Client: The target is a DUF739 family protein from Dialister, possibly a single domain of it: MRGKERPKFKYDYLRGFIRENFETLANYASFLGISPSTLNDRLNGNTSFTQDDIYKTANFALDRKLTAAEVDLLFFNF

The starting binder is a nanobody: EVQLVESGGGVVQPGGSLRLSCVASRIDFSKTKMAWYRQTPGNQRDWLATISSGGDALYADSVKGRFTVSRDNAKNTVYLQMNSLRPEDTALYYCRDLATKYWGQGTLVTVSS

Folding the sequences together gives this model.
């Protein structure tokens, strides 16, 4: 039996989004209610972003709600 | 053109309270999300709270339960009520308009005995 495999999402677009809208990773971590080390684990693909993380980003990061295409690009990009 | 002016900063003892104001000059303030940040010397700005146009708010854990963000759309103003202030709350406090991403010039809060 092969070892466990799961998709490793790419977060380059999300990292740019964070710099533009939150200035720092620490601010985005605080906005999500997680530690900076937890955010780094998520950005490096070691753990998954949660539905709550995505909800907060989609509804509170910009002056408008993110579209489904934007959510896909930020969180589900391969 | 957006202008954001923070006011209400000052010197207060630990355990005290202050209410900050941020007046925005813009056409659609009632439809804009606003945020509060703070900055200590030598550090980048820390996010504190975001308030939607309808008044729903998110808070950083460091201020949750002590700070309350609110808005008065008739006055184009967002407020930050700060209670139970601590010395580590000493900072320059900024508001930010999420539609244009502009910053105010900040208002200084000093918490010391």
């Amino acid at each position: 039996m092969r070892g466990k495999e799961r998709p490793k999402f790419k977060y380059d677009y999300l990292r740019g989004f964070i710099r533009e809208n939150f200035e720092t990773l620490a601010n985005y971590a605080s906005f999500l209610g997680i530690s900076p080390s937890t955010l780094n684990d998520r950005l490096n693909g070691n753990t998954s972003f949660t539905q709550d993380d995505i909800y907060k980003t989609a509804n509170f990061a910009l002056d408008r709600k993110l579209t489904a295409a934007e959510v896909d690009l930020l969180f589900f990009n391969f | 053109e957006v202008q954001l002016v923070e006011s209400g900063g000052g010197v207060v003892q630990p355990g005290g309270s202050l209410r900050l104001s941020c007046v925005a000059s813009r056409i659609d303030f009632s439809k804009t999300k606003m945020a509060w940040y703070r900055q200590t010397p030598g550090n980048q700005r820390d996010w504190l709270a975001t308030i939607s146009s309808g008044g729903d708010a998110l808070y950083a854990d460091s201020v949750k339960g002590r700070f309350t963000v609110s808005r008065d759309n008739a006055k184009n103003t967002v407020y930050l009520q700060m209670n139970s202030l601590r010395p580590e709350d000493t900072a320059l406090y900024y508001c930010r308009d999420l539609a244009t991403k502009y910053w105010g010039q900040g208002t200084l809060v000093t918490v010391s005995s």

Where do they meet?

Consultant: On a largely helical surface. Target F31 and F60 offer aromatic rings, with E20, N21 and E23 in one polar stretch and L62 and D63 in a loop. Binder W47 and L58 lie against target F31, binder D56 and L58 against F60, and binder K33 and A99 against D63. Binder R45 and K101 form salt bridges with target E23 and E20, respectively.

Numbering is sequential along each chain, not an antibody scheme. Every structure and outcome here is computed, with no experiment to confirm it.

Client: With the starting design as the baseline, how does T32E+K101F fare?

Consultant: It is a much poorer predicted binder, with no reliable placement on the target. In CDR3, phenylalanine cannot replace the lysine's salt bridge to target E20 or hydrogen bond to N21. In CDR1, glutamate puts negative charge near target D63. Either could be responsible.

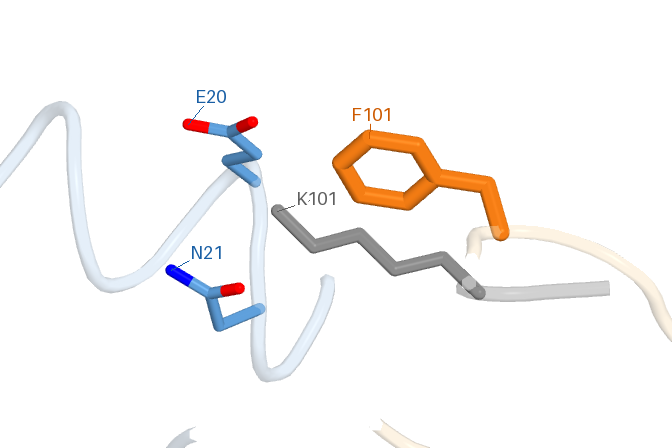
K101F, overlaid on the baseline pose near target E20 and N21, with the old side chain gray, the new one orange and target residues blue. Only one of the repeated predictions is pictured each time, with dashes for its possible hydrogen bonds; a bond that most other predictions lack is treated as absent in the text.

Client: And T32S+L98A?

Consultant: This mutant is also a far poorer predicted binder. Binder T32 only grazes target D63, and L98 in CDR3 brushes F60, A61 and D63. Both side chains shrink and the pose becomes uncertain, which such light contacts don't explain.

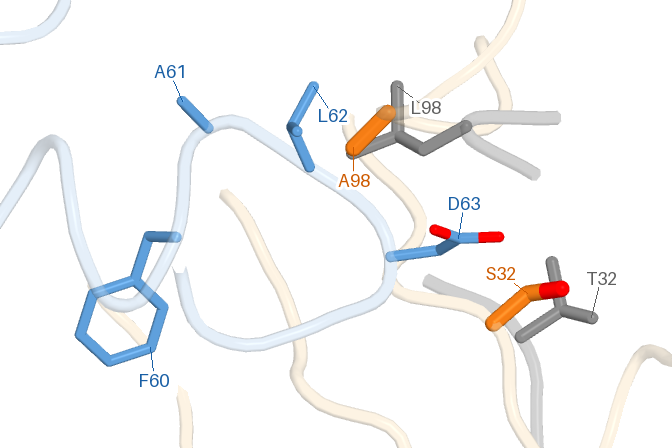
L98A and T32S beside target F60, A61, L62 and D63.

Client: What about K33I+L58F?

Consultant: The pair makes a much poorer predicted binder, without a dependable pose. Isoleucine cannot make the lysine's side-chain hydrogen bonds to the backbone of target L62 and D63. In CDR2, L58 nestles against target F31, K56 and F60, where a rigid ring may fit badly.

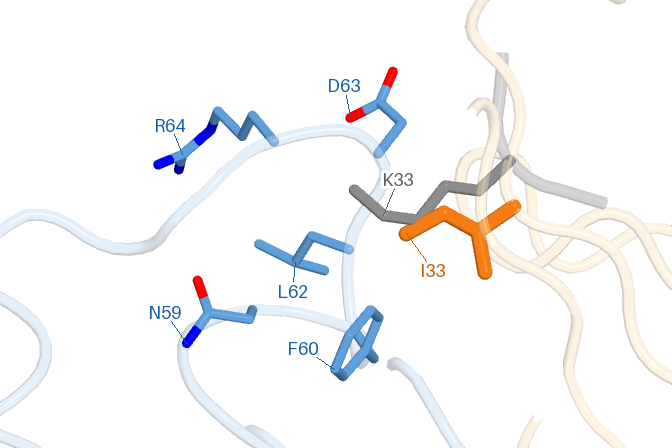
K33I at the target stretch from N59 to R64.

Client: What does T32V+L98M do?

Consultant: It gives a far poorer predicted binder. Valine removes a hydroxyl near target D63, and methionine puts a longer, unbranched chain beside F60 and A61. The changes are mild, and the old contacts don't reveal why no convincing complex emerges.

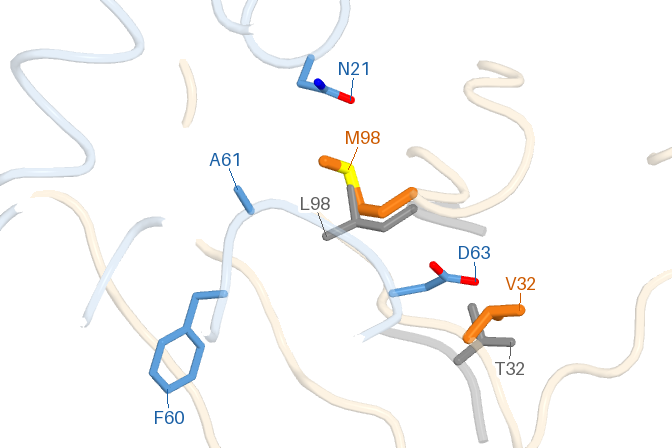
L98M and T32V with target N21, F60, A61 and D63.

Client: How about D56Y+R96L?

Consultant: That is a much poorer predicted binder, and its position is unresolved. Binder D56 in CDR2 rests against target F60, where tyrosine would need more room. In CDR3, leucine cannot keep the arginine's hydrogen bond to the backbone of target N21. The effects can't be separated.

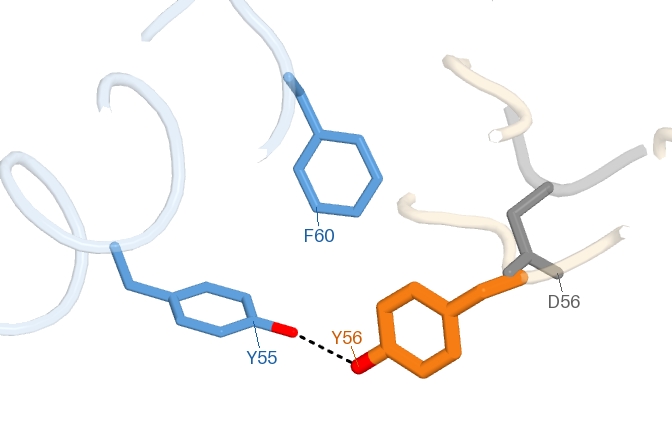
D56Y near target Y55 and F60.

Client: And L58Y+L98D?

Consultant: Again we get a far poorer predicted binder, with no trustworthy pose. Tyrosine might crowd the leucine's spot against target F31, K56 and F60, while the new aspartate might be repelled by target D63.

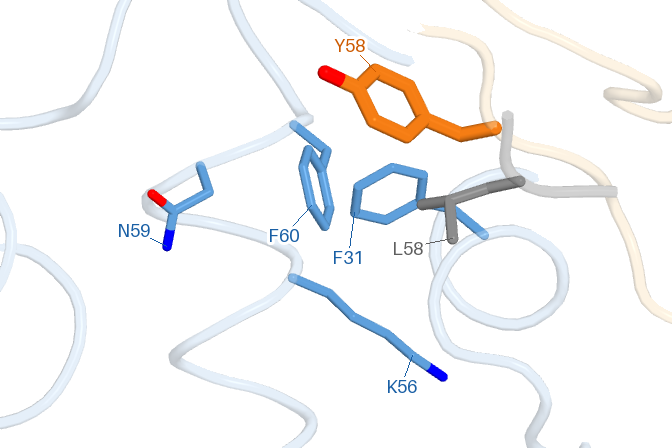
L58Y among target F31, K56, N59 and F60.

Client: What happens with K33R+L98Y?

Consultant: The mutant is a much poorer predicted binder. Arginine keeps the positive charge, but its broad, flat tip may not reproduce the lysine's bonds to the backbone of target L62 and D63. Tyrosine adds bulk by the same loop. No new contacts can be read with confidence.

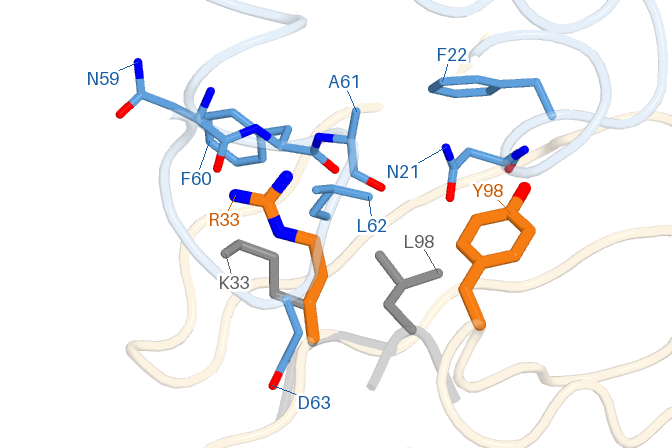
K33R and L98Y, overlaid on the baseline pose near target F60, A61, L62 and D63.

Client: And K33R+L98F?

Consultant: It too is a far poorer predicted binder, with an uncertain pose. Dropping the tyrosine's hydroxyl rescues nothing, leaving the arginine, the ring or both as suspects beside target L62 and D63.

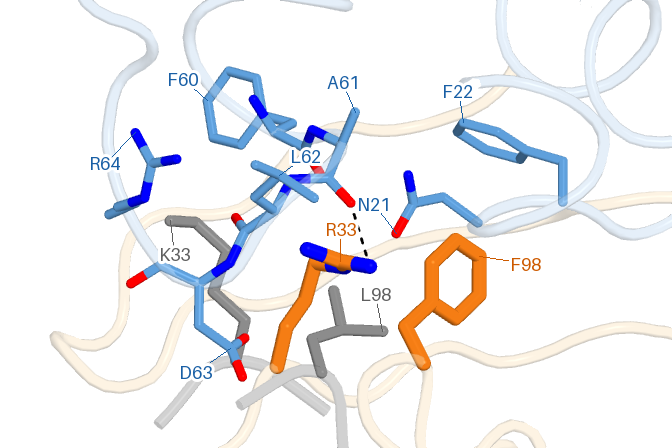
K33R and L98F beside the target stretch from F60 to R64.

Client: How does D56M+R96A turn out?

Consultant: It is a much poorer predicted binder and finds no settled position. Methionine might seem a natural partner for target F60, but it replaces a short, charged side chain, while alanine gives up the hydrogen bond to target N21. The same positions change as in D56Y+R96L, so the cause stays open.

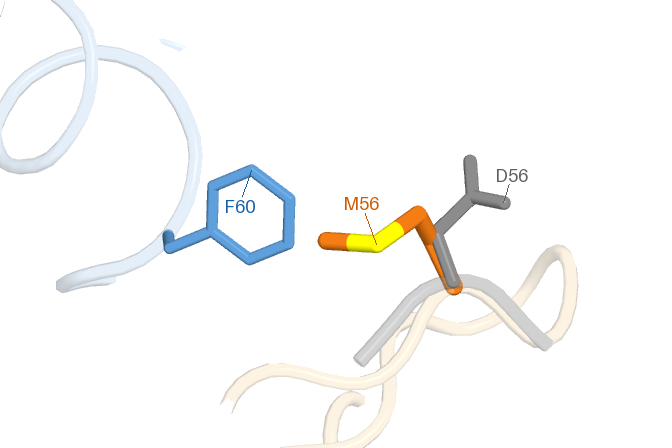
D56M, overlaid on the baseline pose next to target F60.

Client: What about T32K+T50V?

Consultant: This is a better predicted binder, and it becomes the baseline. In CDR2, threonine only skims target F60, whereas valine sits firmly against it. Exchanging a hydroxyl for a methyl keeps the shape and plausibly suits the aromatic ring. Binder K32 still just grazes target D63. In the framework, W47 gains contact with target F22, while W103 loses target E23. The contacts point to valine, though neither mutation appears alone.

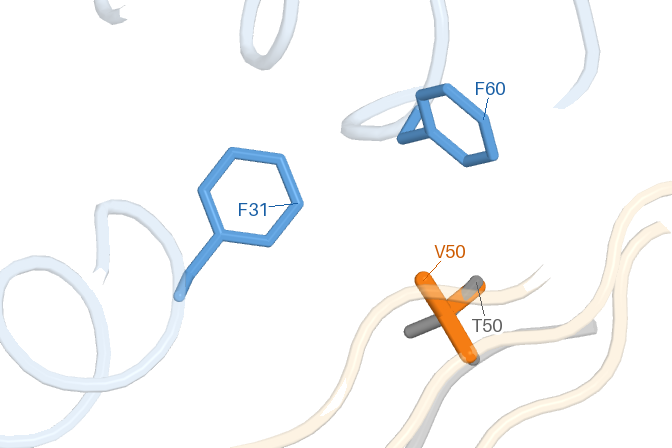
T50V beside target F31 and F60.

Client: From there, V50I+D56Y?

Consultant: The result is a far poorer predicted binder, with no reliable pose. Both original side chains touch target F60 and both grow, so crowding is plausible. D56Y also appears in an earlier setback, so isoleucine need not be the cause.

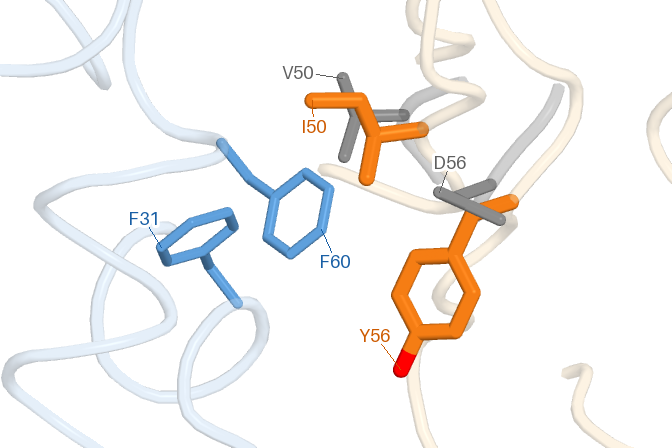
V50I and D56Y near target F31 and F60.

Client: And K32H+S52N?

Consultant: That mutant is a better predicted binder and takes over as the baseline. In CDR2, serine hardly reaches target F60, but the longer asparagine lies against it. Histidine, like the lysine before it, only brushes target D63. Fuller coverage of F60 is a likely explanation, although histidine may contribute.

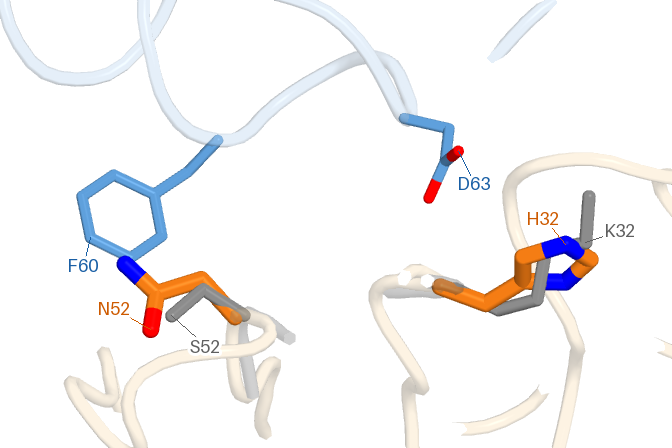
S52N and K32H with target F60 and D63.

Client: What does K33V+A57V do?

Consultant: It makes a poorer predicted binder. In this baseline, binder K33 touches target F60 and hydrogen bonds to the backbone of N59, L62 and D63, while its own backbone bonds to D63. Valine keeps only a plain contact with D63. Binder position 57 in CDR2 remains marginal to target F60. New contacts, from binder L98 to target L62 and binder W103 to target E23, apparently don't compensate.

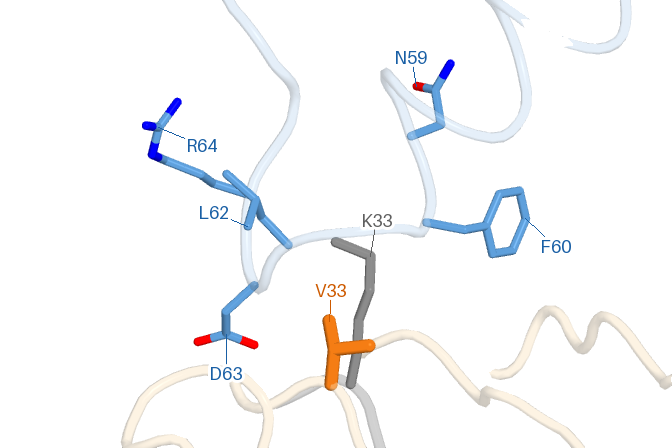
K33V facing target N59, F60, L62, D63 and R64.

Client: How about Y59W+R96Q?

Consultant: It is about as good a predicted binder as the baseline, which stays. In CDR2, tryptophan skims target S30 just as tyrosine does. Glutamine loses the hydrogen bond to target N21 and finds no steady partner, while binder L98 gains contact with target L62. That bond therefore looks dispensable here, which turns suspicion toward binder position 56 in the earlier pairs.

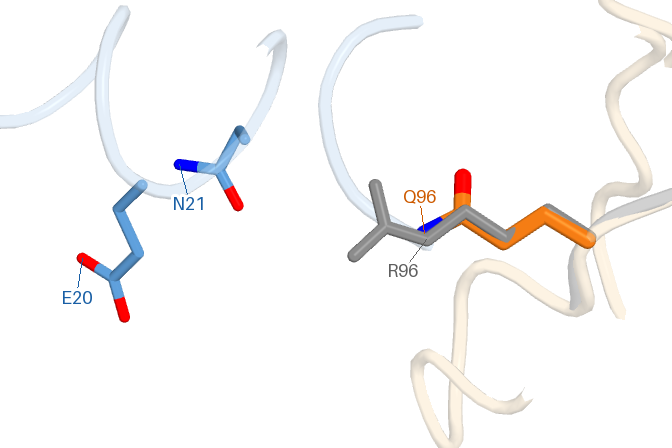
R96Q near target E20 and N21.

Client: And L98T+A99Y?

Consultant: Here we have a much poorer predicted binder, whose placement is uncertain. Both CDR3 residues lie against target D63 in the baseline. Threonine offers less nonpolar surface than leucine, and tyrosine needs far more space than alanine, so either could spoil the fit.

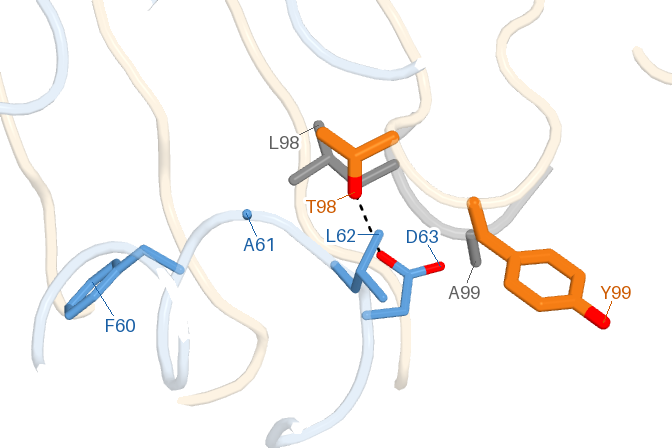
L98T and A99Y beside target F60, A61, L62 and D63.

Client: What happens with H32T+K33T?

Consultant: The mutant is a comparable predicted binder, so the baseline is unchanged. Binder position 32 still grazes target D63. T33 loses the lysine's side-chain hydrogen bonds and its contact with target F60, yet stays against D63 and keeps its own backbone bond to it. The same L98 and W103 contacts appear as with K33V+A57V. Since valine loses that backbone bond, it may matter more than the lysine's charge.

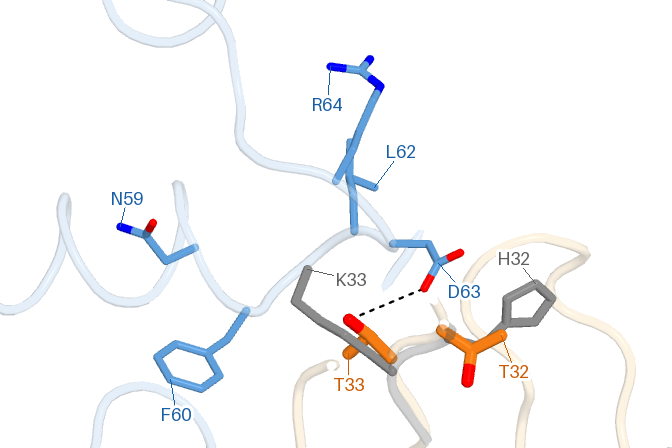
K33T and H32T by the target stretch from N59 to R64.

Client: And K33R+L98N?

Consultant: It is a far poorer predicted binder. Arginine touches target F60, L62 and D63 but makes none of the lysine's hydrogen bonds, the one from its backbone included. Asparagine leaves target D63, touching L62 and bonding to the backbone of A61. Binder D97 now sits near target D63, setting like charges together, and binder W47 loses target F22. These costs seem to outweigh added contacts with target E20 and E23.

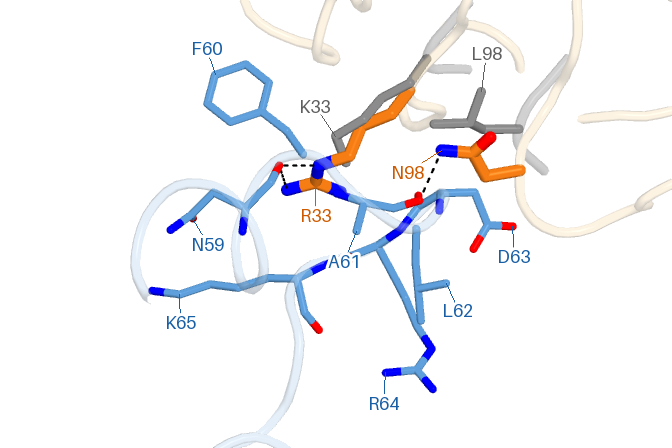
K33R and L98N along the target stretch from N59 to K65.

Client: What about D56W+L58W?

Consultant: That gives a much poorer predicted binder, with no credible pose. Both original residues touch target F60, and binder L58 also meets target F31 and K56. The tryptophans are probably too bulky for this shared space.

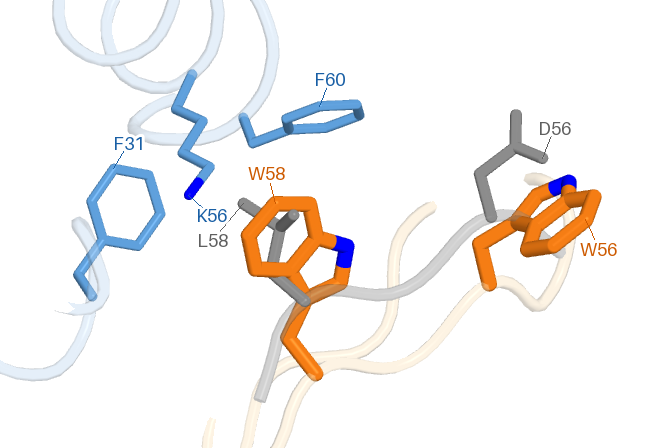
L58W and D56W around target F31, K56 and F60.

Client: Which design comes out best overall?

Consultant: The baseline reached with K32H+S52N. It carries T32H+T50V+S52N relative to the start and is a far better predicted binder, with a confidently modelled interface.

Its sequence is: EVQLVESGGGVVQPGGSLRLSCVASRIDFSKHKMAWYRQTPGNQRDWLAVINSGGDALYADSVKGRFTVSRDNAKNTVYLQMNSLRPEDTALYYCRDLATKYWGQGTLVTVSS

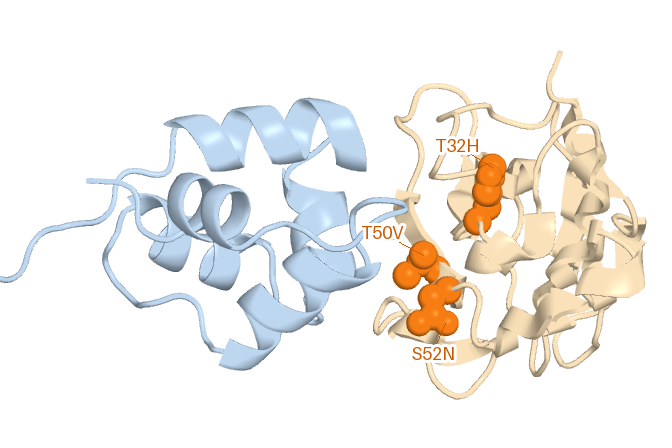
The final complex, with the target pale blue, the binder pale orange and side chains that differ from the start as orange spheres.

Client: So what does this target want from a binder?

Consultant: The predictions favor close coverage of target F60 by modestly sized side chains: binder V50, N52, D56 and L58. Both improvements add contact there without much bulk. The framework matters too, with binder W47 against target F22, N27, S30 and F31, and Q44 against T24. Positive binder residues R45 and K101 complement target E23 and E20.

At target D63, the predictions favor a hydrogen bond from the backbone of binder position 33, which lysine or threonine preserves, alongside nonpolar L98 and small A99. Binder position 32 accepts threonine, lysine or histidine, and Y59W+R96Q is tolerated.

They disfavor mutants with large side chains at binder position 56, aromatic rings at 58, arginine, valine or isoleucine at 33, or any tested replacement of L98. Because the mutations come in pairs, those warnings are inferences, as is the advice to keep negative charge away from target D63.